# A minibinder against small ribosomal subunit protein uS15

Our target was small ribosomal subunit protein uS15: MSITAERKTALMQEHATKAGDTGSPEVQVAILTERITNLTEHFKTHKKDNHSRRGLLKLVSTRRSLLDYVKDRDPARYRAIIERLGIRR

Our starting binder was: SNEENIEELRGMAHALRIGYDSDLAPISQVALTDARIFVFEEGDFSEETQEEARKLLDEFEERIGEIELDPDKIREQLISILLRIIDILAAA

Predicted structure:
Amino acid sequence: MSITAERKTALMQEHATKAGDTGSPEVQVAILTERITNLTEHFKTHKKDNHSRRGLLKLVSTRRSLLDYVKDRDPARYRAIIERLGIRR
Amino acid sequence: SNEENIEELRGMAHALRIGYDSDLAPISQVALTDARIFVFEEGDFSEETQEEARKLLDEFEERIGEIELDPDKIREQLISILLRIIDILAAA
Repeated sequence: MSITAERKTALMQEHATKAGDTGSPEVQVAILTERITNLTEHFKTHKKDNHSRRGLLKLVSTRRSLLDYVKDRDPARYRAIIERLGIRR
Repeated sequence: SNEENIEELRGMAHALRIGYDSDLAPISQVALTDARIFVFEEGDFSEETQEEARKLLDEFEERIGEIELDPDKIREQLISILLRIIDILAAA
């Protein structure tokens, strides 16, 4: 299941580091995490959606790459994002 | 095709390897569902192959429930079981 525009806007507002923040790691990871959760729920009821299966791998890889980038440059920021979103290591 | 389904399962094994602990359950549920559909609905597998895969799929499902007890250990077990399922299906 994709994310609605209304939900995406709420996530941007909730996780923004500054007003108008639509592209920071905090916002991007939050949106990716929501999409991963939604896709997982979608599979419980739509078992044969091949497009969604391939999408899950891409979302996980993209989020990992973004978080690795943040971790490498700003470990405290990385930890804050992980803890805020419940992405446990 | 069977080849496409096997490649998708390999992708899920990779996703388990690179995912965070919080990703393990969602990815595993997807992989379990996809593998069951492949084994029992889409693939042209013998009953022997289906029963062998069924035992591994049941074990995989049981491990999903144990993720929070020891995520690092269970991650490796989930990957191992999935790769064994893939091997069985690829050889069939």

Every structure and binding effect here was predicted by computation, and none was measured.

## The edge near target Lys48 and Arg54

The first step changed binder Glu41 to Asp, at a helix 2 position with no steady target contact. With Asp in place, the target was predicted to be engaged about as well as before. Asp41 found no steady partner either, and the starting design remained the current lead.

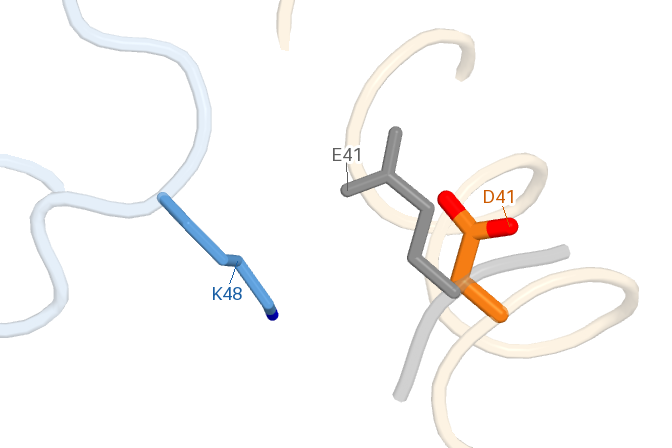
Glu41 to Asp near target Lys48, with the old side chain gray, the new one orange and target residues blue. Dashes in these pictures mark polar contacts in a single prediction; the text goes by what most predictions agree on, which may be fewer bonds.

Step two combined Glu8 to Gln, Gly11 to Ile and Glu41 to Leu. In helix 1, Glu8 had formed a salt bridge with target Arg54 and Gly11 had grazed target Leu57, while Glu41 had no steady partner. The computed verdict was an impaired binder. No reliable pose emerged, so lost charge and added bulk both remained suspects.

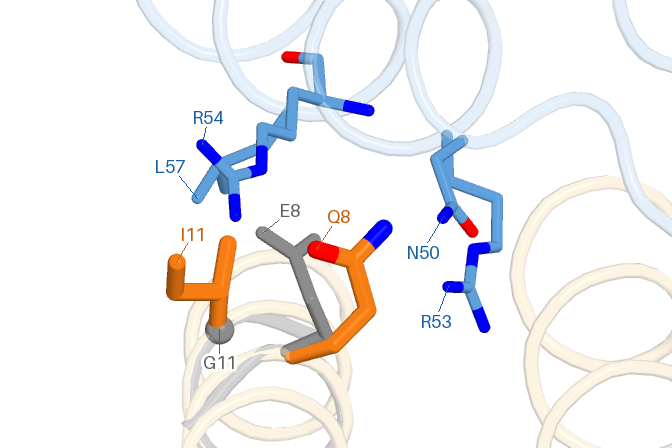
Glu8 to Gln and Gly11 to Ile, overlaid on the earlier pose, with target Asn50, Arg53, Arg54 and Leu57.

Step three changed only the unpartnered Glu41 to Tyr. Predicted binding went down, again without a dependable pose. Since Asp had been tolerated, negative charge near target Lys48 may have mattered even without steady contact.

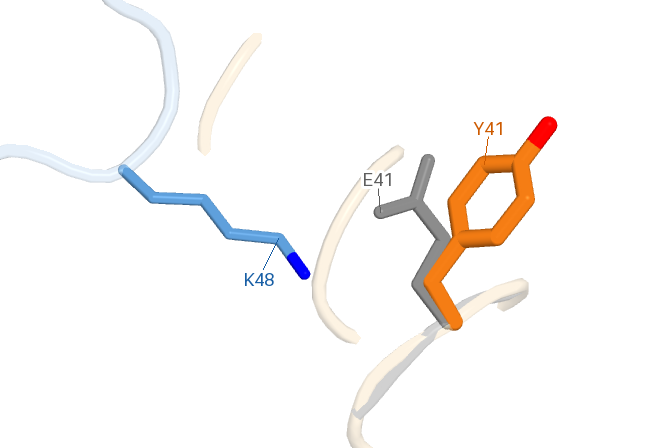
Glu41 to Tyr, overlaid on the earlier pose, with target Lys48.

Next door, step four changed Glu42 to Asp, where the glutamate had only brushed target Lys48. Under this mutation, modelled affinity hardly moved. Asp kept both the charge and the glancing contact, and the current lead stood.

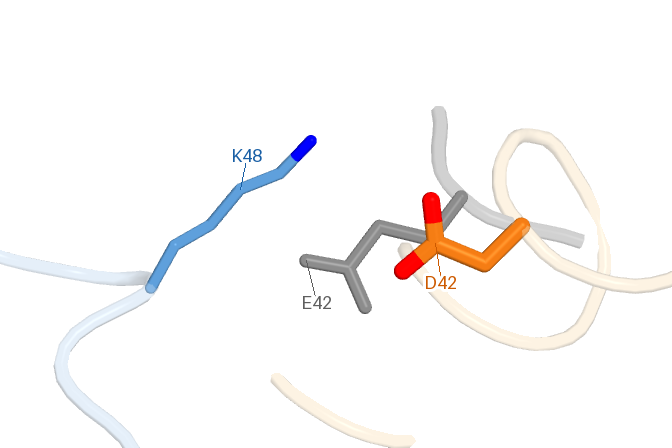
Glu42 to Asp beside target Lys48.

## Around target Arg64 and Arg53

Step five changed Tyr20 to Phe in the loop after helix 1, where the tyrosine had rested against target Arg64, Leu67, Ile82, Ile87 and Arg89. Carrying Phe, the binder was essentially unchanged in predicted binding. The ring covered much the same patch, trading target Ile82 for Arg88, which suggested that the hydroxyl was dispensable. Tyr stayed.

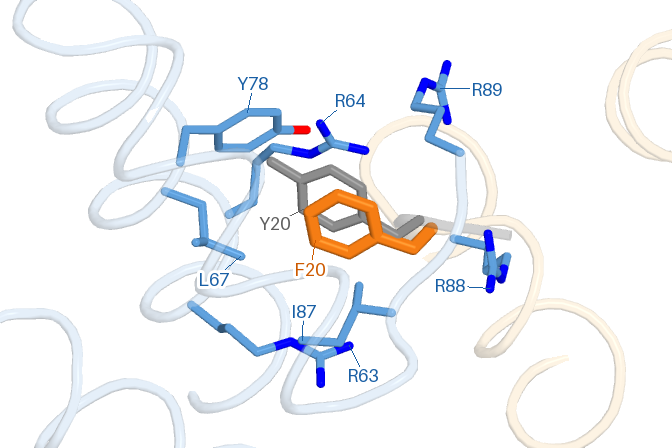
Tyr20 to Phe among target Arg64, Leu67, Ile87, Arg88 and Arg89.

Step six made Val30 to Ile, Asp34 to Leu and Glu41 to Ser along helix 2. Val30 had touched target Phe43 and Leu56, Asp34 had lain against target Arg53 in a salt bridge, and Glu41 was still free. The target was predicted to be engaged worse than by the current lead. The variant could not be placed reliably, and no single mutation could be blamed.

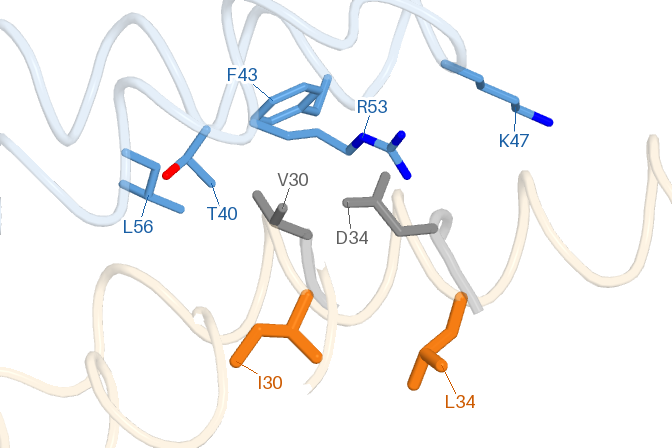
Val30 to Ile and Asp34 to Leu, overlaid on the earlier pose, with target Phe43, Arg53 and Leu56.

Step seven changed Ile18 to Thr in helix 1. The isoleucine had leaned on target Val60 and Ser61, with a backbone hydrogen bond to Arg64. The prediction was a roughly equivalent binder, so Ile stayed. Thr18 lost that packing but added hydrogen bonds to target Arg64 and, through its backbone, Arg89, perhaps an even trade.

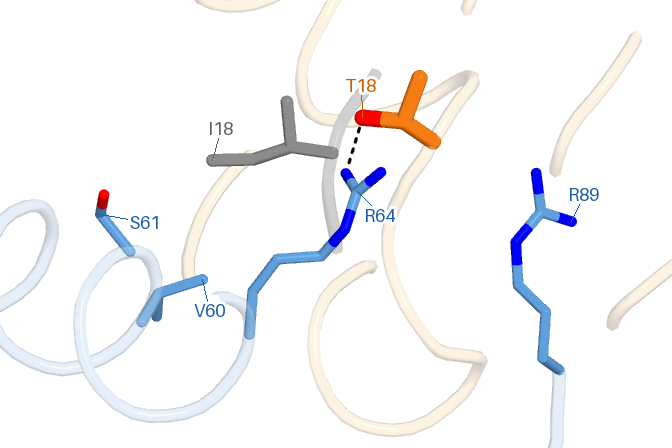
Ile18 to Thr with target Val60, Ser61, Arg64 and Arg89.

Step eight changed Asp34 to Phe, replacing the salt-bridge partner of target Arg53. Predicted binding went up sharply, and this became the current lead. Phe34 lay against Arg53, and binder Met12 reached target Leu57, as it also had in some neutral steps. Arginine offers a hydrocarbon stem and a flat face as well as charge, so a nonpolar neighbor plausibly suited it better. Leu at this position in step six may have been masked by its companion mutations.

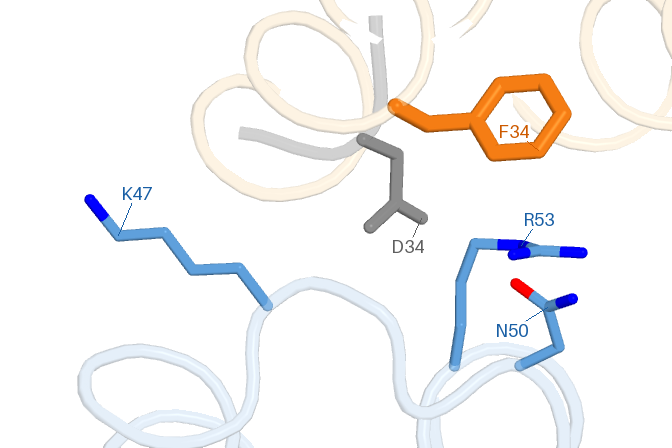
Asp34 to Phe with target Lys47, Asn50 and Arg53.

Step nine changed Tyr20 to Trp. In the new lead, the tyrosine had covered its earlier patch plus target Arg88, and had hydrogen-bonded to target Tyr78. Computed affinity moved downward. Trp20 touched target Arg63, Leu67 and Ile87 but lost the other contacts, so the larger ring probably could not sit the same way.

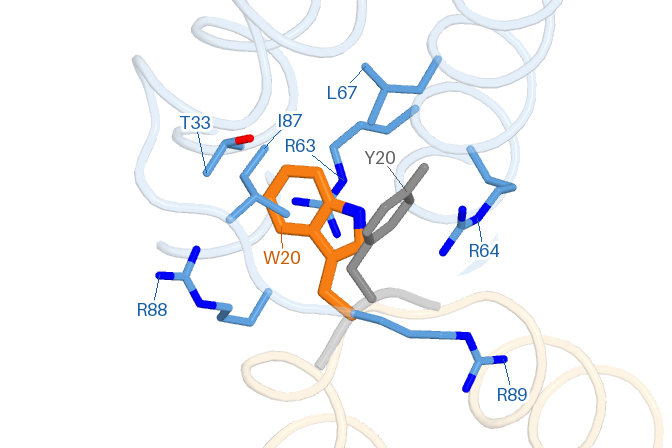
Tyr20 to Trp among target Arg63, Arg64, Leu67, Ile87, Arg88 and Arg89.

Step ten combined Ile18 to Leu, Gly19 to Val and Glu41 to Asp. Ile18 had rested on target Val60 and Ser61, loop residue Gly19 had skimmed target Val60 and Arg89, and Glu41 by now had a salt bridge to target Lys48. Relative to the current lead, this binder was impaired in predicted binding. Leu18 kept only its backbone hydrogen bond, Val19 pressed on Val60, and the shorter Asp41 scarcely reached Lys48. Any of these could have contributed.

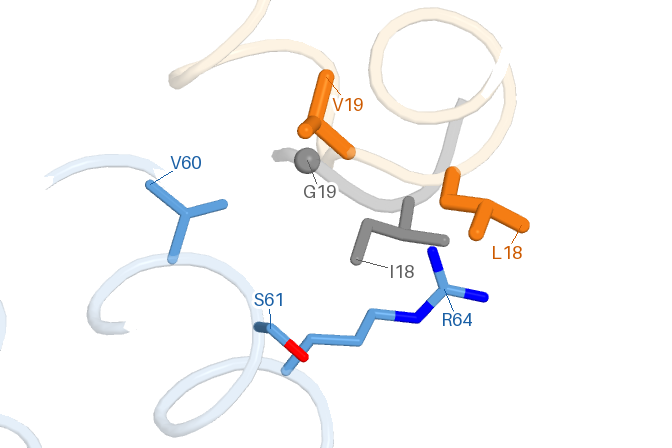
Ile18 to Leu and Gly19 to Val with target Val60, Ser61 and Arg64.

## Along the target helix from Arg53 to Val60

Step eleven changed Glu8 to Asp in helix 1, where the glutamate had come to pair with both target Arg53 and Arg54. With Asp in place, the target was predicted to be engaged better, and the mutation was carried forward. Asp8 kept those salt bridges and also nestled against Arg54, so the shorter acid may have allowed a snugger fit.

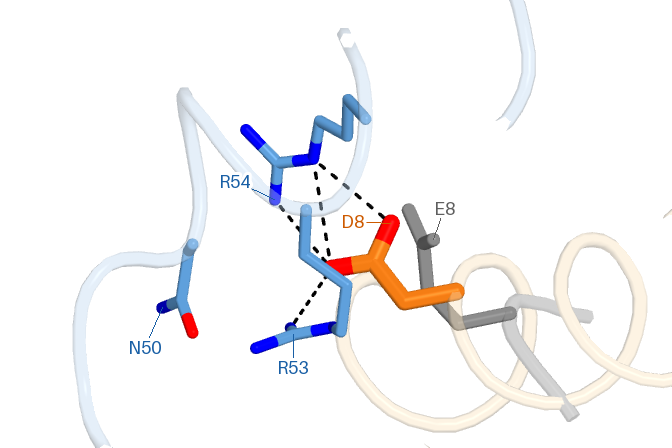
Glu8 to Asp with target Asn50, Arg53 and Arg54.

Step twelve changed Gly19 to Tyr, where the glycine had lightly touched target Val60 and Arg64. The computed verdict was a severely impaired binder. Tyr19 lay against Val60, while binder Tyr20 lost its hydrogen bond to target Tyr78. The bulky ring likely pushed the loop out of position.

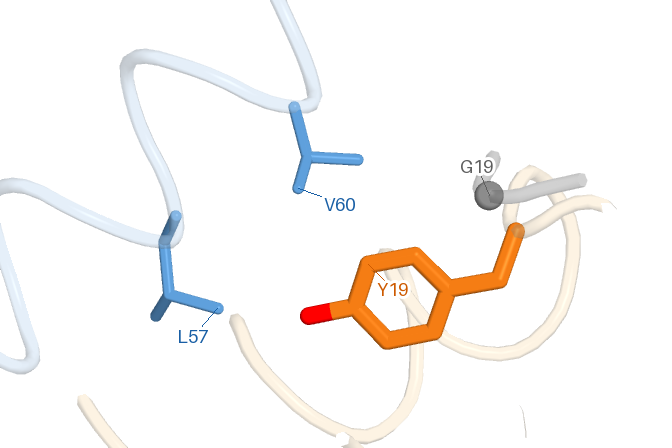
Gly19 to Tyr with target Leu57 and Val60.

Step thirteen changed Phe34 to Ile, replacing the ring that had lain on target Arg53. Predicted binding stayed about where it was, and Phe was retained. Ile34 also rested on Arg53, suggesting that nonpolar contact mattered more here than aromatic character.

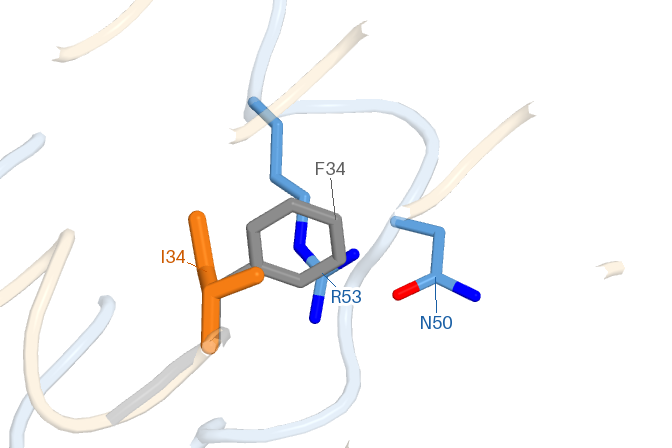
Phe34 to Ile with target Asn50 and Arg53.

Step fourteen combined Gly11 to Glu, His14 to Asn and Gly19 to Thr. In helix 1, Gly11 had grazed target Leu57 and His14 had lacked a steady partner, while Gly19 had brushed target Val60 and Arg64. Modelled affinity moved upward, and all three mutations entered the current lead.

Contacts at positions 11 and 14 were unchanged, but the Thr19 backbone hydrogen-bonded to target Arg89, and binder Ser22 to the backbone of target Arg88. A better-anchored loop was one possible reason, though no mutation could be credited alone. Binder Asp8 lost its packing on target Arg54, and binder Tyr20 its bond to target Tyr78, so neither contact seemed essential.

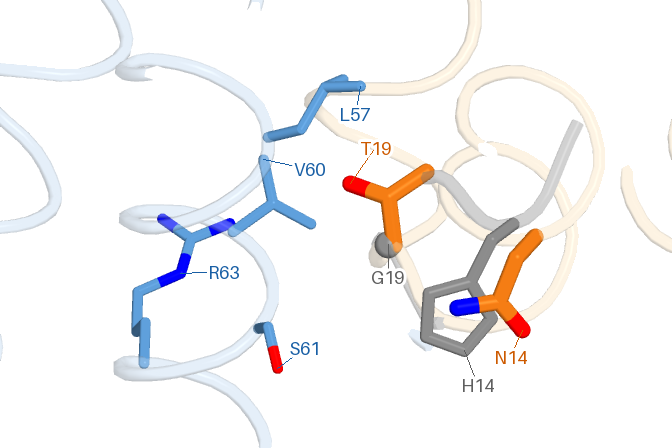
Gly19 to Thr and His14 to Asn with target Leu57, Val60, Ser61 and Arg63.

Step fifteen changed Thr19 to Gln, at the residue whose backbone had held target Arg89. Carrying Gln, the binder was greatly impaired in predicted binding. Gln19 lost that hydrogen bond and leaned on target Val60, as Val and Tyr had done. Side chains that pressed there seemed to unsettle the loop.

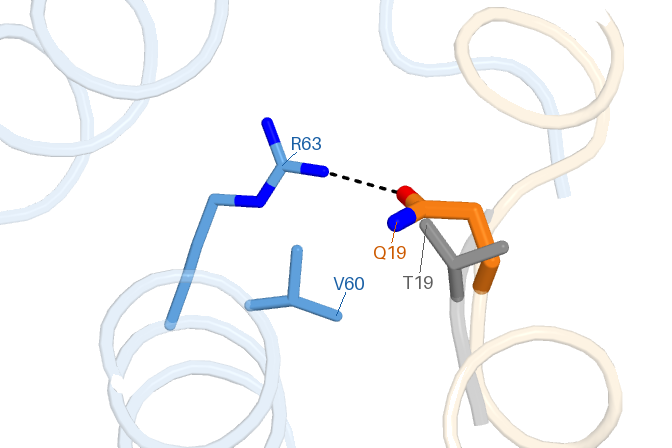
Thr19 to Gln with target Val60 and Arg63.

## The binder loop beyond helix 2

Step sixteen changed Asp44 to Gly, at a loop position with no steady target contact. With Gly in place, the target was predicted to be engaged about as well as by the current lead. Gly44 made no contact either, probably sitting too far away to matter, and Asp stayed.

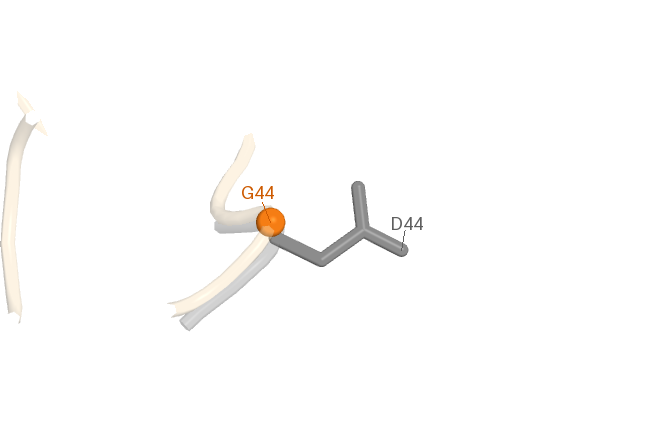
Asp44 to Gly, with no target residue close enough to draw.

## What this target wanted from a binder

The best design overall was: SNEENIEDLREMANALRITYDSDLAPISQVALTFARIFVFEEGDFSEETQEEARKLLDEFEERIGEIELDPDKIREQLISILLRIIDILAAA

It carried Glu8 to Asp, Gly11 to Glu, His14 to Asn, Gly19 to Thr and Asp34 to Phe, and was predicted to bind far better than the start.

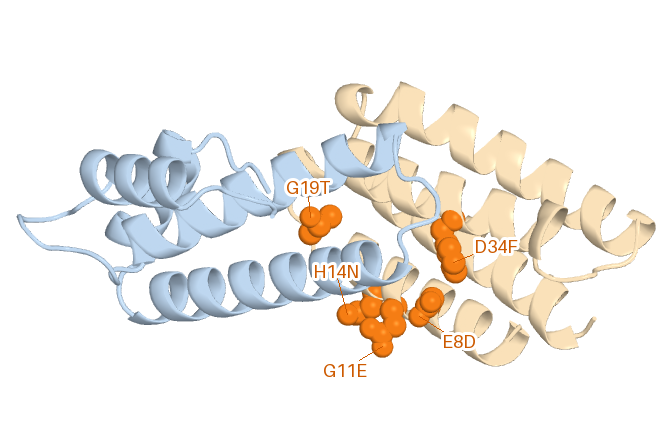
The final complex, with the target pale blue, the binder pale orange and side chains that differ from the start as orange spheres.

So, on this arginine-rich surface, the predictions favored acids in some places and nonpolar side chains in others. They favored a short acid at binder position 8, facing target Arg53 and Arg54, and an acid at 41, near target Lys48. At 34, they preferred Phe or Ile against Arg53 to an aspartate salt bridge.

Around the first loop, they favored Tyr or Phe at 20, against target Leu67, Ile87 and the nearby arginines. They accepted Ile or Thr at 18, and favored Thr at 19, at least alongside Glu11 and Asn14. The modelled interface also rested on positions never varied alone: nonpolar Met12 and Val30 against target Leu57 and Phe43, the Asp21 and Ser22 backbones paired with target Arg88, and Asp23 bridged to target Arg63.

The predictions argued against Trp at 20, Tyr at 41 and, above all, long or bulky side chains at 19.